Designing an antibody Fv against an archaeal ArsR family transcriptional regulator

Target sequence: MKTLSDEEAEKFIMNILREKGKMKTGDVEKEMEKLGAKCPDESVRFLSMLRMKNKIKGKLSVEDKGWMWWI

Starting Fv, with VH and VL each numbered sequentially: VH: QVQLQESGPGLVKPSQTLSLSCTVSGGSISNGIYFWSWIRQYPGKGLEWIGYIDFGAYTYYNPSLKSRITISQHTSENQFSLKLNSVTVADTAVYYCARVGGDADDDEITIIWGQGTMVTVSS VL: QSVLTQPPSASGSPGQSVTISCTGTSSGIDKDASFSWYQHHPGKAPKLIISENSKRPSGVPDRFSGSKSGNTASLTVSGLQAEDEAEYYCSSFDSSDILVFGGGTKLTVL

This is the structural model for those sequences.
Amino acid sequence: MKTLSDEEAEKFIMNILREKGKMKTGDVEKEMEKLGAKCPDESVRFLSMLRMKNKIKGKLSVEDKGWMWWI
Amino acid sequence: QVQLQESGPGLVKPSQTLSLSCTVSGGSISNGIYFWSWIRQYPGKGLEWIGYIDFGAYTYYNPSLKSRITISQHTSENQFSLKLNSVTVADTAVYYCARVGGDADDDEITIIWGQGTMVTVSS
Amino acid sequence: QSVLTQPPSASGSPGQSVTISCTGTSSGIDKDASFSWYQHHPGKAPKLIISENSKRPSGVPDRFSGSKSGNTASLTVSGLQAEDEAEYYCSSFDSSDILVFGGGTKLTVL
Repeated sequence: MKTLSDEEAEKFIMNILREKGKMKTGDVEKEMEKLGAKCPDESVRFLSMLRMKNKIKGKLSVEDKGWMWWI
Repeated sequence: QVQLQESGPGLVKPSQTLSLSCTVSGGSISNGIYFWSWIRQYPGKGLEWIGYIDFGAYTYYNPSLKSRITISQHTSENQFSLKLNSVTVADTAVYYCARVGGDADDDEITIIWGQGTMVTVSS
Repeated sequence: QSVLTQPPSASGSPGQSVTISCTGTSSGIDKDASFSWYQHHPGKAPKLIISENSKRPSGVPDRFSGSKSGNTASLTVSGLQAEDEAEYYCSSFDSSDILVFGGGTKLTVL
């Protein structure tokens, strides 16, 4: 399991969302684990920064019981 | 409706510390995934980002100012603050607090600005 | 900061179109950067009018439009009206996650 740099974490997240589509925070973490990688901090920190930069969308969903993320 | 209001002195002497507070109403500073920011506008023109503190209290500072800034959360008062040490006349500006980040109801990433407060650094 | 460069002024007559440019340095701005535009009337808080290069937030008239080509963002105000007289700022994030602003353009309606 490789701990990614901040820049690598953002790139991995972008690739996961591009390939797999909309998912929960925990699903992003699972996809990262499948690739043998982990964020250097909580994954939501990187997801929220990507959202602020308008690279992804994010929504808190009561129906899905958490934050959903997509491009 | 979230609103932000700056408070602090309008006049600060050179070499002193500028201290400003931002009070948030209509929403909680600790709810959501927002970045709580300080931005200033120089006389005439020019906006400069100072820094922000995120929902998890992680801070991000403008490198040109980093050695002089502290941004803090005060969640029990629903406030966040700016301290800028060792001010000079070059720090004279209108200071805005702001919330960066959009609601989840669509793809709008917006800045919600406070009204701004003028700070003059003068002897 | 000169990472984003705007003309200091622009002008047009009522009903005309005006385009304001915002150019980032190739070393200071990510090629994939998203640009925003703010309208600022003196004494009021700045107002977001364009996000994500071309998206209008709810309540912004469709006579405001934005585009991006390379490191240059453009704001076009068509059907110019007196209330459009304001300062306009572009904004983006650089490669170090720093929020940056252009120097602003004062738009005068003649």

All structures and effects described here are computed predictions, and none has been checked by experiment.

1. Problem: What do VH D54M and VL D97G do to the starting design, our first template? Solution: The pair is computed to be unfavorable and is dropped. VH Asp54 only grazes target Arg45, but VL Asp97 forms a salt bridge with target Lys53 and rests against Met49, despite lying near the like-charged Glu10. Glycine cannot supply these side-chain contacts, though no reliable pose emerges to show the cause.

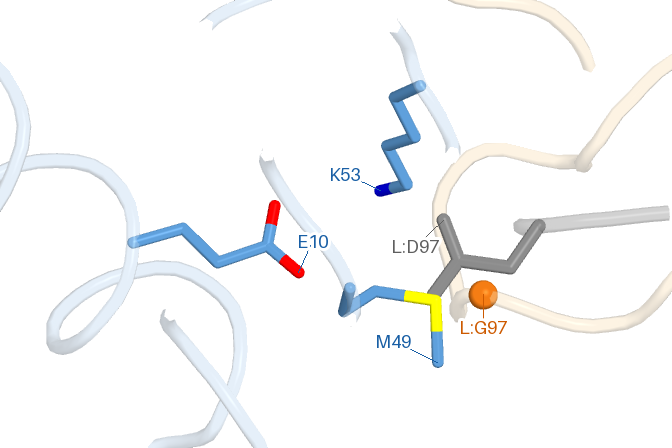
VL D97G beside target Glu10, Met49 and Lys53, with the old side chain gray, the new residue orange and the target blue. The close-ups each come from a single predicted structure, whose polar contacts are dashed; some don't hold up in repeat predictions, and the text doesn't count them.

2. Problem: What if VH D54M is paired with VL S34T? Solution: This is expected to enhance affinity and becomes the template. Both original residues make only glancing contact. VH Met54 now lies against target Arg45 and Ser48, while VL Thr34 hydrogen-bonds to target Asn54 and the Lys53 backbone. Either substitution could account for the gain.

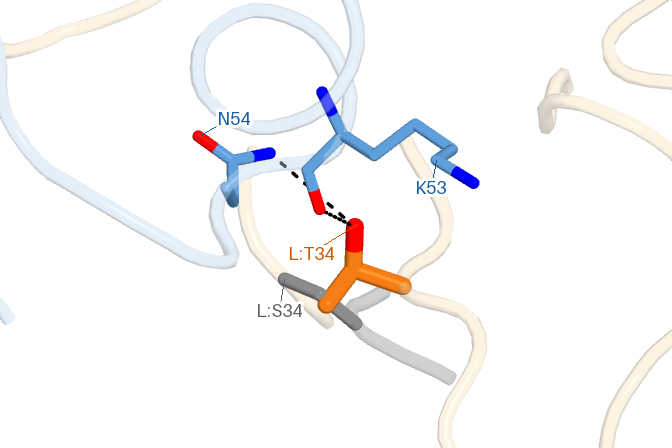
VL S34T with target Lys53 and Asn54.

3. Problem: How do VH D107N and VL D32H fare? Solution: They are expected to reduce affinity sharply, so the template stays. VH Asp107 in CDR-H3 pairs with target Lys57, and VL Asp32 in CDR-L1 with target Lys55. The variant has no dependable pose, but removing negative charge opposite these lysines is a plausible cause.

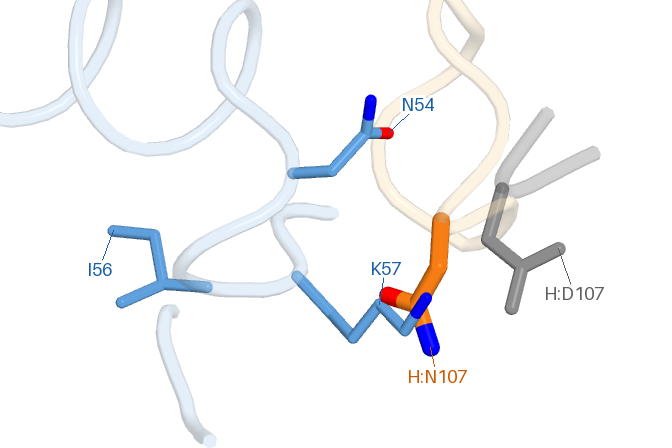
VH D107N, overlaid on the earlier pose, with target Asn54, Ile56 and Lys57.

4. Problem: What follows from VH G32S, VH G102A and VL T34V? Solution: The set is computed to be unfavorable and is discarded. In the template, VH Gly32 skims target Trp67 and VH Gly102 makes a backbone hydrogen bond to target Arg51. Valine lacks the hydroxyl that VL Thr34 offers target Lys53 and Asn54, which may matter, but the new pose is uncertain.

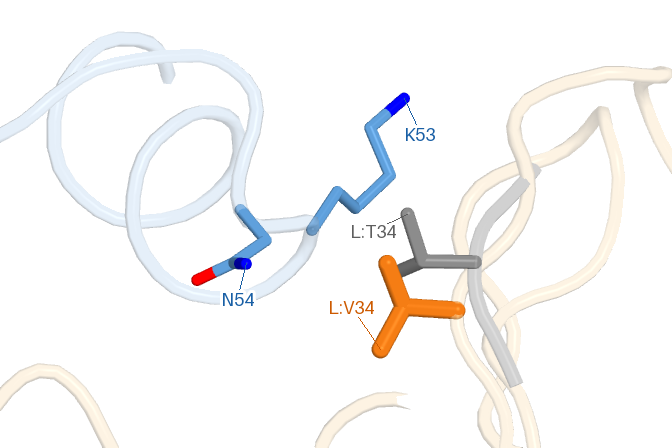
VL T34V with target Lys53 and Asn54.

5. Problem: What is the effect of VH I33F, Y58E and I109Y? Solution: A large loss of affinity is predicted, and none is kept. VH Ile33 sits against target Trp67 and Trp69, VH Tyr58 against Asp41, and VH Ile109 against Arg51 and Met52. Larger rings might crowd the interface and glutamate might repel Asp41, though no trustworthy pose supports either idea.

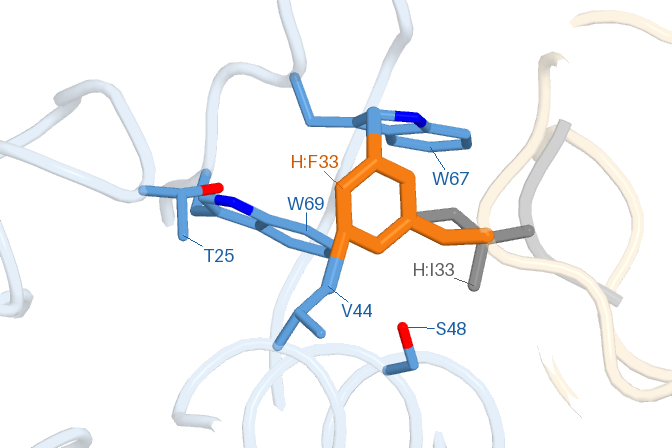
VH I33F with target Val44, Ser48, Trp67 and Trp69.

6. Problem: What happens with VH I33S, VH M54F and VL D97S? Solution: Affinity is expected to fall, leaving the template unchanged. VH Ser33 trades the tryptophan contacts for a backbone hydrogen bond to target Arg51, and VH Phe54 meets the same residues as methionine. VL Ser97 holds target Lys53 by a hydrogen bond instead of a salt bridge, possibly a weaker link.

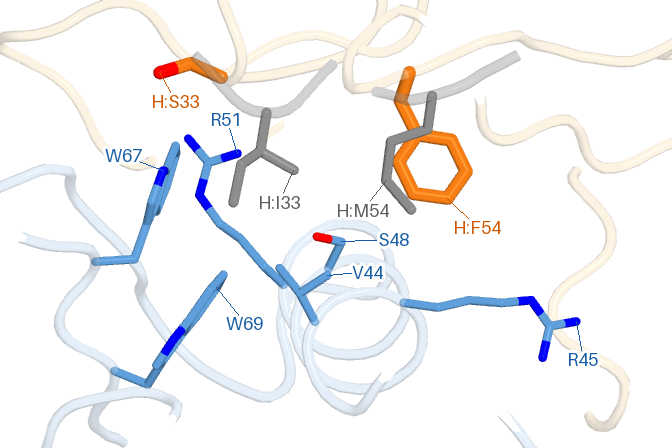
VH I33S and M54F with target Arg45, Ser48, Arg51 and Trp67.

7. Problem: And VH I33S with VH F55L? Solution: This pair is computed to be unfavorable and is set aside. VH Ser33 only brushes target Arg51, Leu60 and Trp67, while VH Leu55 loses the phenylalanine's contact with target Val44. Reduced packing probably explains the result.

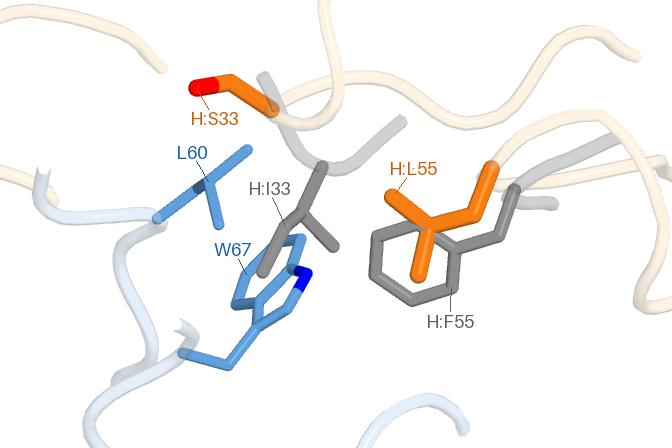
VH I33S and F55L with target Leu60 and Trp67, the old binder overlaid on the new pose.

8. Problem: What about VH I33S and F55L together with VH Y58F? Solution: The trio is expected to reduce affinity and is not retained. Besides shrinking the side chains facing target Trp67, Trp69 and Val44, it removes the hydroxyl from the ring beside target Asp41. With the pose unresolved, that hydroxyl's role remains unclear.

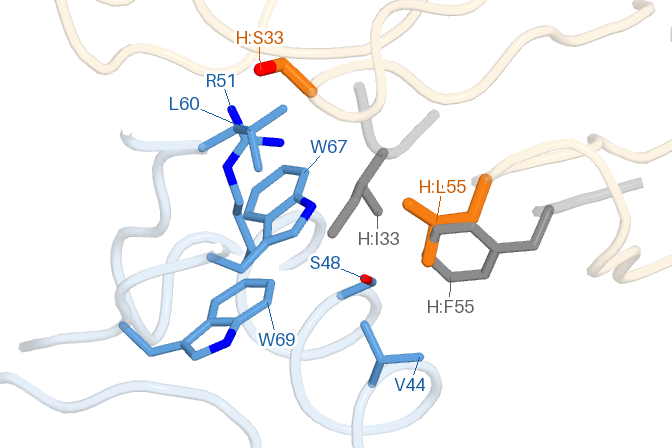
VH I33S and F55L with target Val44, Arg51, Trp67 and Trp69.

9. Problem: How does the template respond to VH F35Y, VH G101R and VL F93I? Solution: The change is computed to be strongly unfavorable and is dropped. VH Phe35 and VL Phe93 both cover target Met49 and Met52, and VH Gly101 lies at the edge of Met52. Added polarity and an altered shape may suit this nonpolar patch poorly, but the model cannot place the variant reliably.

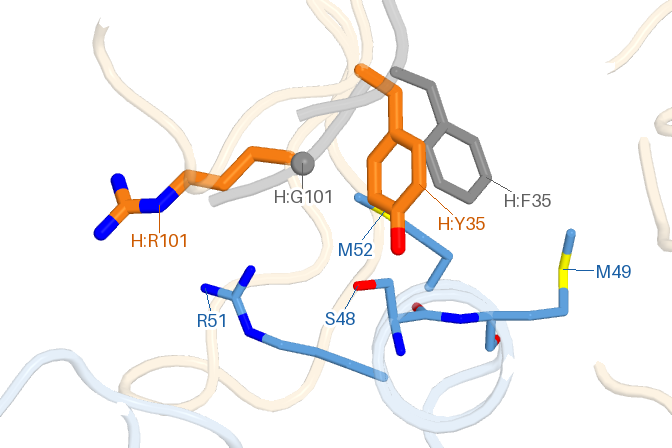
VH F35Y and G101R, overlaid on the earlier pose, with target Met49, Arg51 and Met52.

10. Problem: What does VH I33S do alongside VL S95A? Solution: Predicted affinity declines, and the template stands. VH Ser33 again exchanges tryptophan packing for a backbone hydrogen bond to target Arg51, and VL Thr34 loses its bond to the target Lys53 backbone. VL position 95 makes no lasting contact with either side chain.

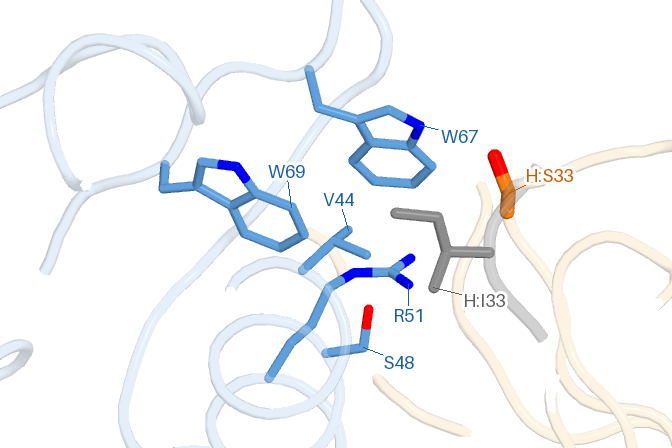
VH I33S with target Arg51, Trp67 and Trp69.

11. Problem: What comes of VH I33Y, VL E52Q and VL D97L? Solution: They are computed to be unfavorable and are not carried forward. Tyrosine adds bulk by the target tryptophans, glutamine neutralizes VL Glu52 beside target Asn54, and leucine cannot form the salt bridge to target Lys53. Lacking a credible pose, the model does not show which matters.

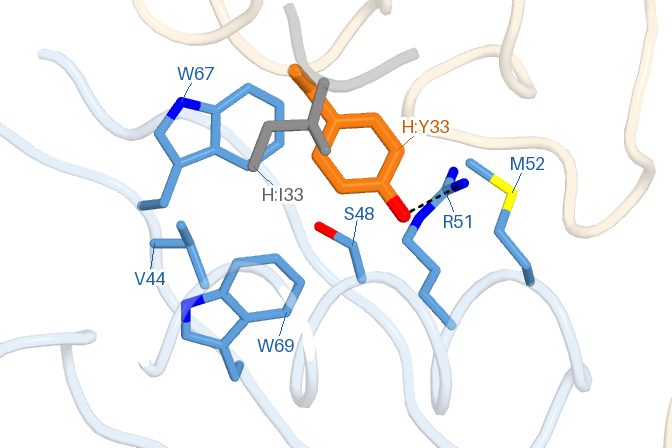
VH I33Y with target Ser48, Arg51, Trp67 and Trp69.

12. Problem: What do VH F55L, VH A57R and VL S95A bring? Solution: They are expected to enhance affinity greatly, and all enter the template. VH Arg57 forms a salt bridge with target Glu42, where alanine had no stable contact, and VH Tyr58 gains a hydrogen bond to Glu42. VH Leu55 keeps the target Val44 contact, while VL Ala95 stays unengaged. The new charge pair is the likeliest contributor, although A57R is not tested alone.

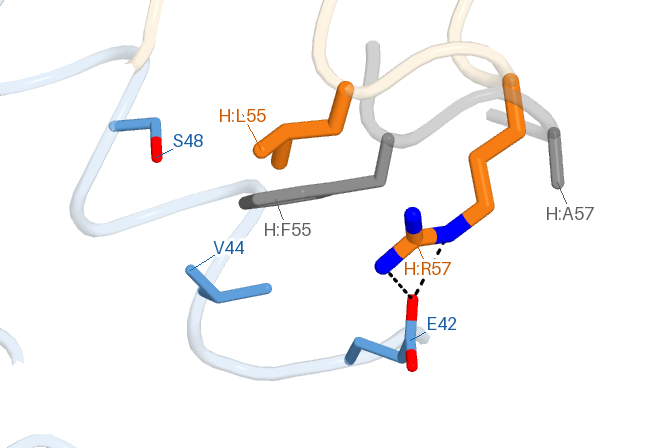
VH F55L and A57R with target Glu42, Val44 and Ser48.

13. Problem: How do VH Y60R, VH D103T and VL D97A compare with this template? Solution: They are computed to be highly unfavorable and are discarded. VH Arg60 largely gives up the tyrosine's contact with target Met49, and VH Thr103 loses a faint one with target Arg51. VL Ala97 still meets target Met49 and Lys53 but has no salt bridge. These losses may add up.

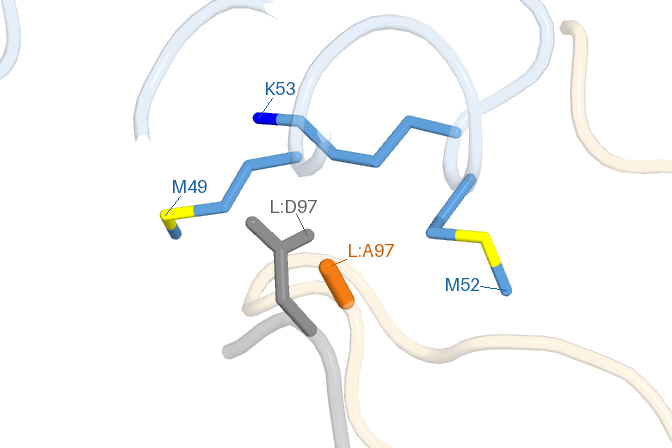
VL D97A with target Met49, Met52 and Lys53, the old binder overlaid on the new pose.

14. Problem: What results from VH G32L with VL D97G? Solution: A steep drop in affinity is expected, so neither is kept. VH Leu32 merely grazes target Ser48, as glycine did Trp67. VL Gly97 gives up the target Lys53 salt bridge and most of its packing, and VH Tyr58 loses its bond to target Glu42, apparently with too little in return.

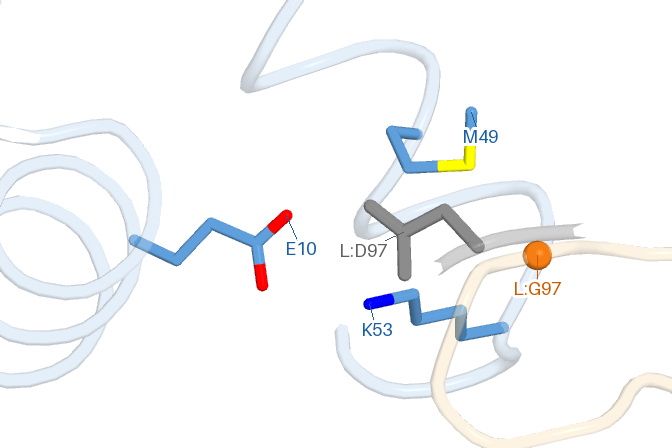
VL D97G with target Glu10, Met49 and Lys53.

15. Problem: What if VL D97G accompanies VH G102N? Solution: This is computed to be unfavorable, and the template is retained. The pose shifts, and VH Asn102 hydrogen-bonds to the target Gly58 backbone, whereas glycine skimmed Arg51. That bond seems not to repay the loss of the target Lys53 salt bridge and of VH Leu55's contact with target Val44.

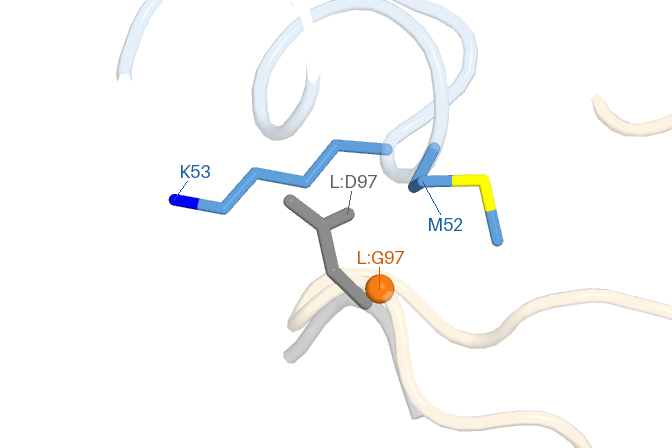
VL D97G with target Met52 and Lys53, the old binder overlaid on the new pose.

16. Problem: What does VH I33S do in combination with VH Y58I? Solution: The pair is computed to be favorable and joins the template. VH Ser33 makes its backbone hydrogen bond to target Arg51 while staying against Trp67. VH Ile58 gives up the tyrosine's hydrogen bond but nestles against target Glu42 and Arg45, and VH Arg57 adds packing with Glu42. Since earlier sets containing I33S fared worse, the gain may depend on Y58I or the updated template.

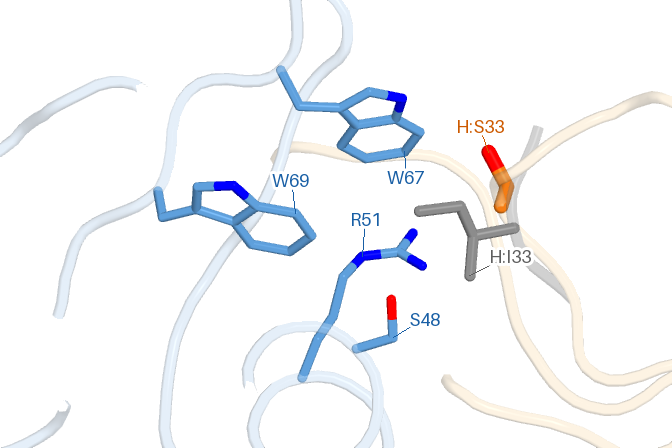
VH I33S with target Ser48, Arg51, Trp67 and Trp69.

17. Problem: What happens when VH I58Y is combined with VL D97G? Solution: Affinity is expected to fall substantially, and both are dropped. VH Tyr58 hydrogen-bonds to target Asp41 and Glu42, but VH Arg57 loses its packing with Glu42, and VL Gly97 cannot bridge to target Lys53. Either substitution could be responsible.

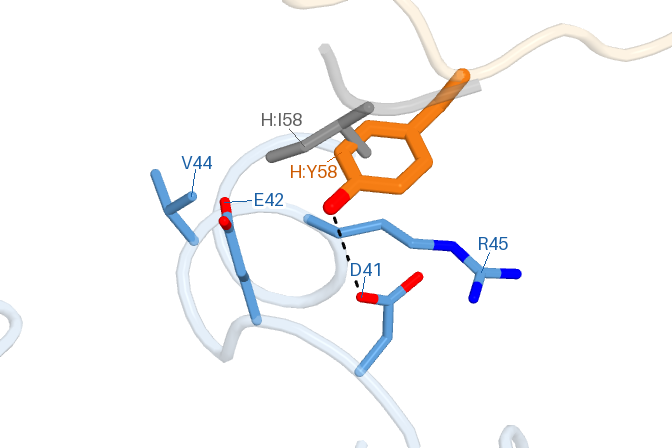
VH I58Y with target Asp41, Glu42, Val44 and Arg45.

18. Problem: And VH I58Y with VH I109L? Solution: This is computed to be strongly unfavorable, so the template holds. VH Leu109 preserves the contact with target Met52. VH Tyr58 bonds to target Glu42, yet VH Arg57 again loses its packing there. The recurrence suggests that isoleucine suits this neighborhood better, though I109L may contribute.

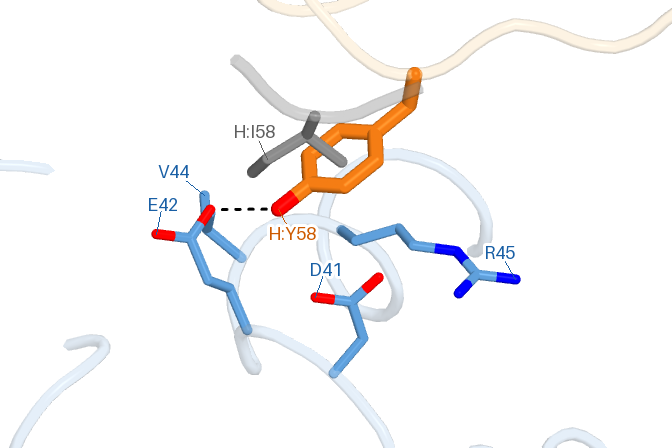
VH I58Y near target Asp41, Glu42, Val44 and Arg45.

The best design comes from round 16 and is predicted to bind far better than the start. It carries VH I33S, D54M, F55L, A57R and Y58I, with VL S34T and S95A.

Final sequence: VH: QVQLQESGPGLVKPSQTLSLSCTVSGGSISNGSYFWSWIRQYPGKGLEWIGYIMLGRITYYNPSLKSRITISQHTSENQFSLKLNSVTVADTAVYYCARVGGDADDDEITIIWGQGTMVTVSS VL: QSVLTQPPSASGSPGQSVTISCTGTSSGIDKDATFSWYQHHPGKAPKLIISENSKRPSGVPDRFSGSKSGNTASLTVSGLQAEDEAEYYCSSFDASDILVFGGGTKLTVL

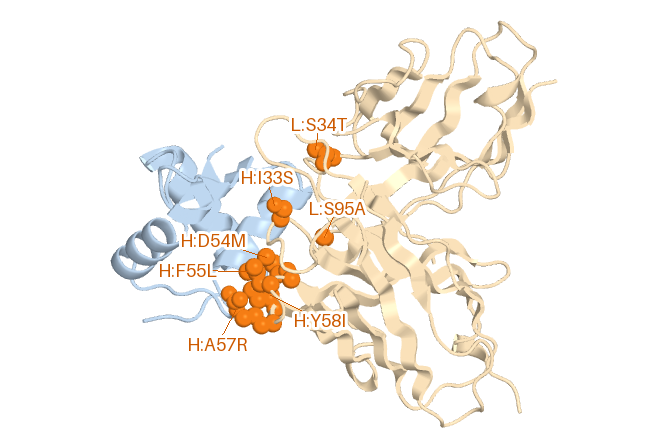
The final complex, with the target pale blue, the binder pale orange and side chains that differ from the start as orange spheres.

For this target, the predictions favor a nonpolar center with matched charges around it. VH Phe35, VH Ile109 and VL Phe93 cover the target's helical Met49 and Met52 patch, while VH Met54 and Leu55 meet target Ser48 and Val44. At target Glu42, the preferred pairing is a positive side chain at VH 57 and a compact hydrophobic one at VH 58. Acidic residues suit the basic rim: VL Asp97 for target Lys53, VL Asp32 for Lys55, VH Asp105 for Lys59 and VH Asp107 for Arg51. VL Thr34 supplies a hydroxyl near target Lys53 and Asn54, and VH Ser33 fits by target Arg51 and Trp67, though only in the final context.

The predictions disfavor sets that neutralize VL Asp97, VL Asp32 or VH Asp107, put aromatic rings at VH 33, restore tyrosine at VH 58, or replace the glycines at VH 32, 101 and 102. Because substitutions always come in groups, these preferences for individual positions remain inferences.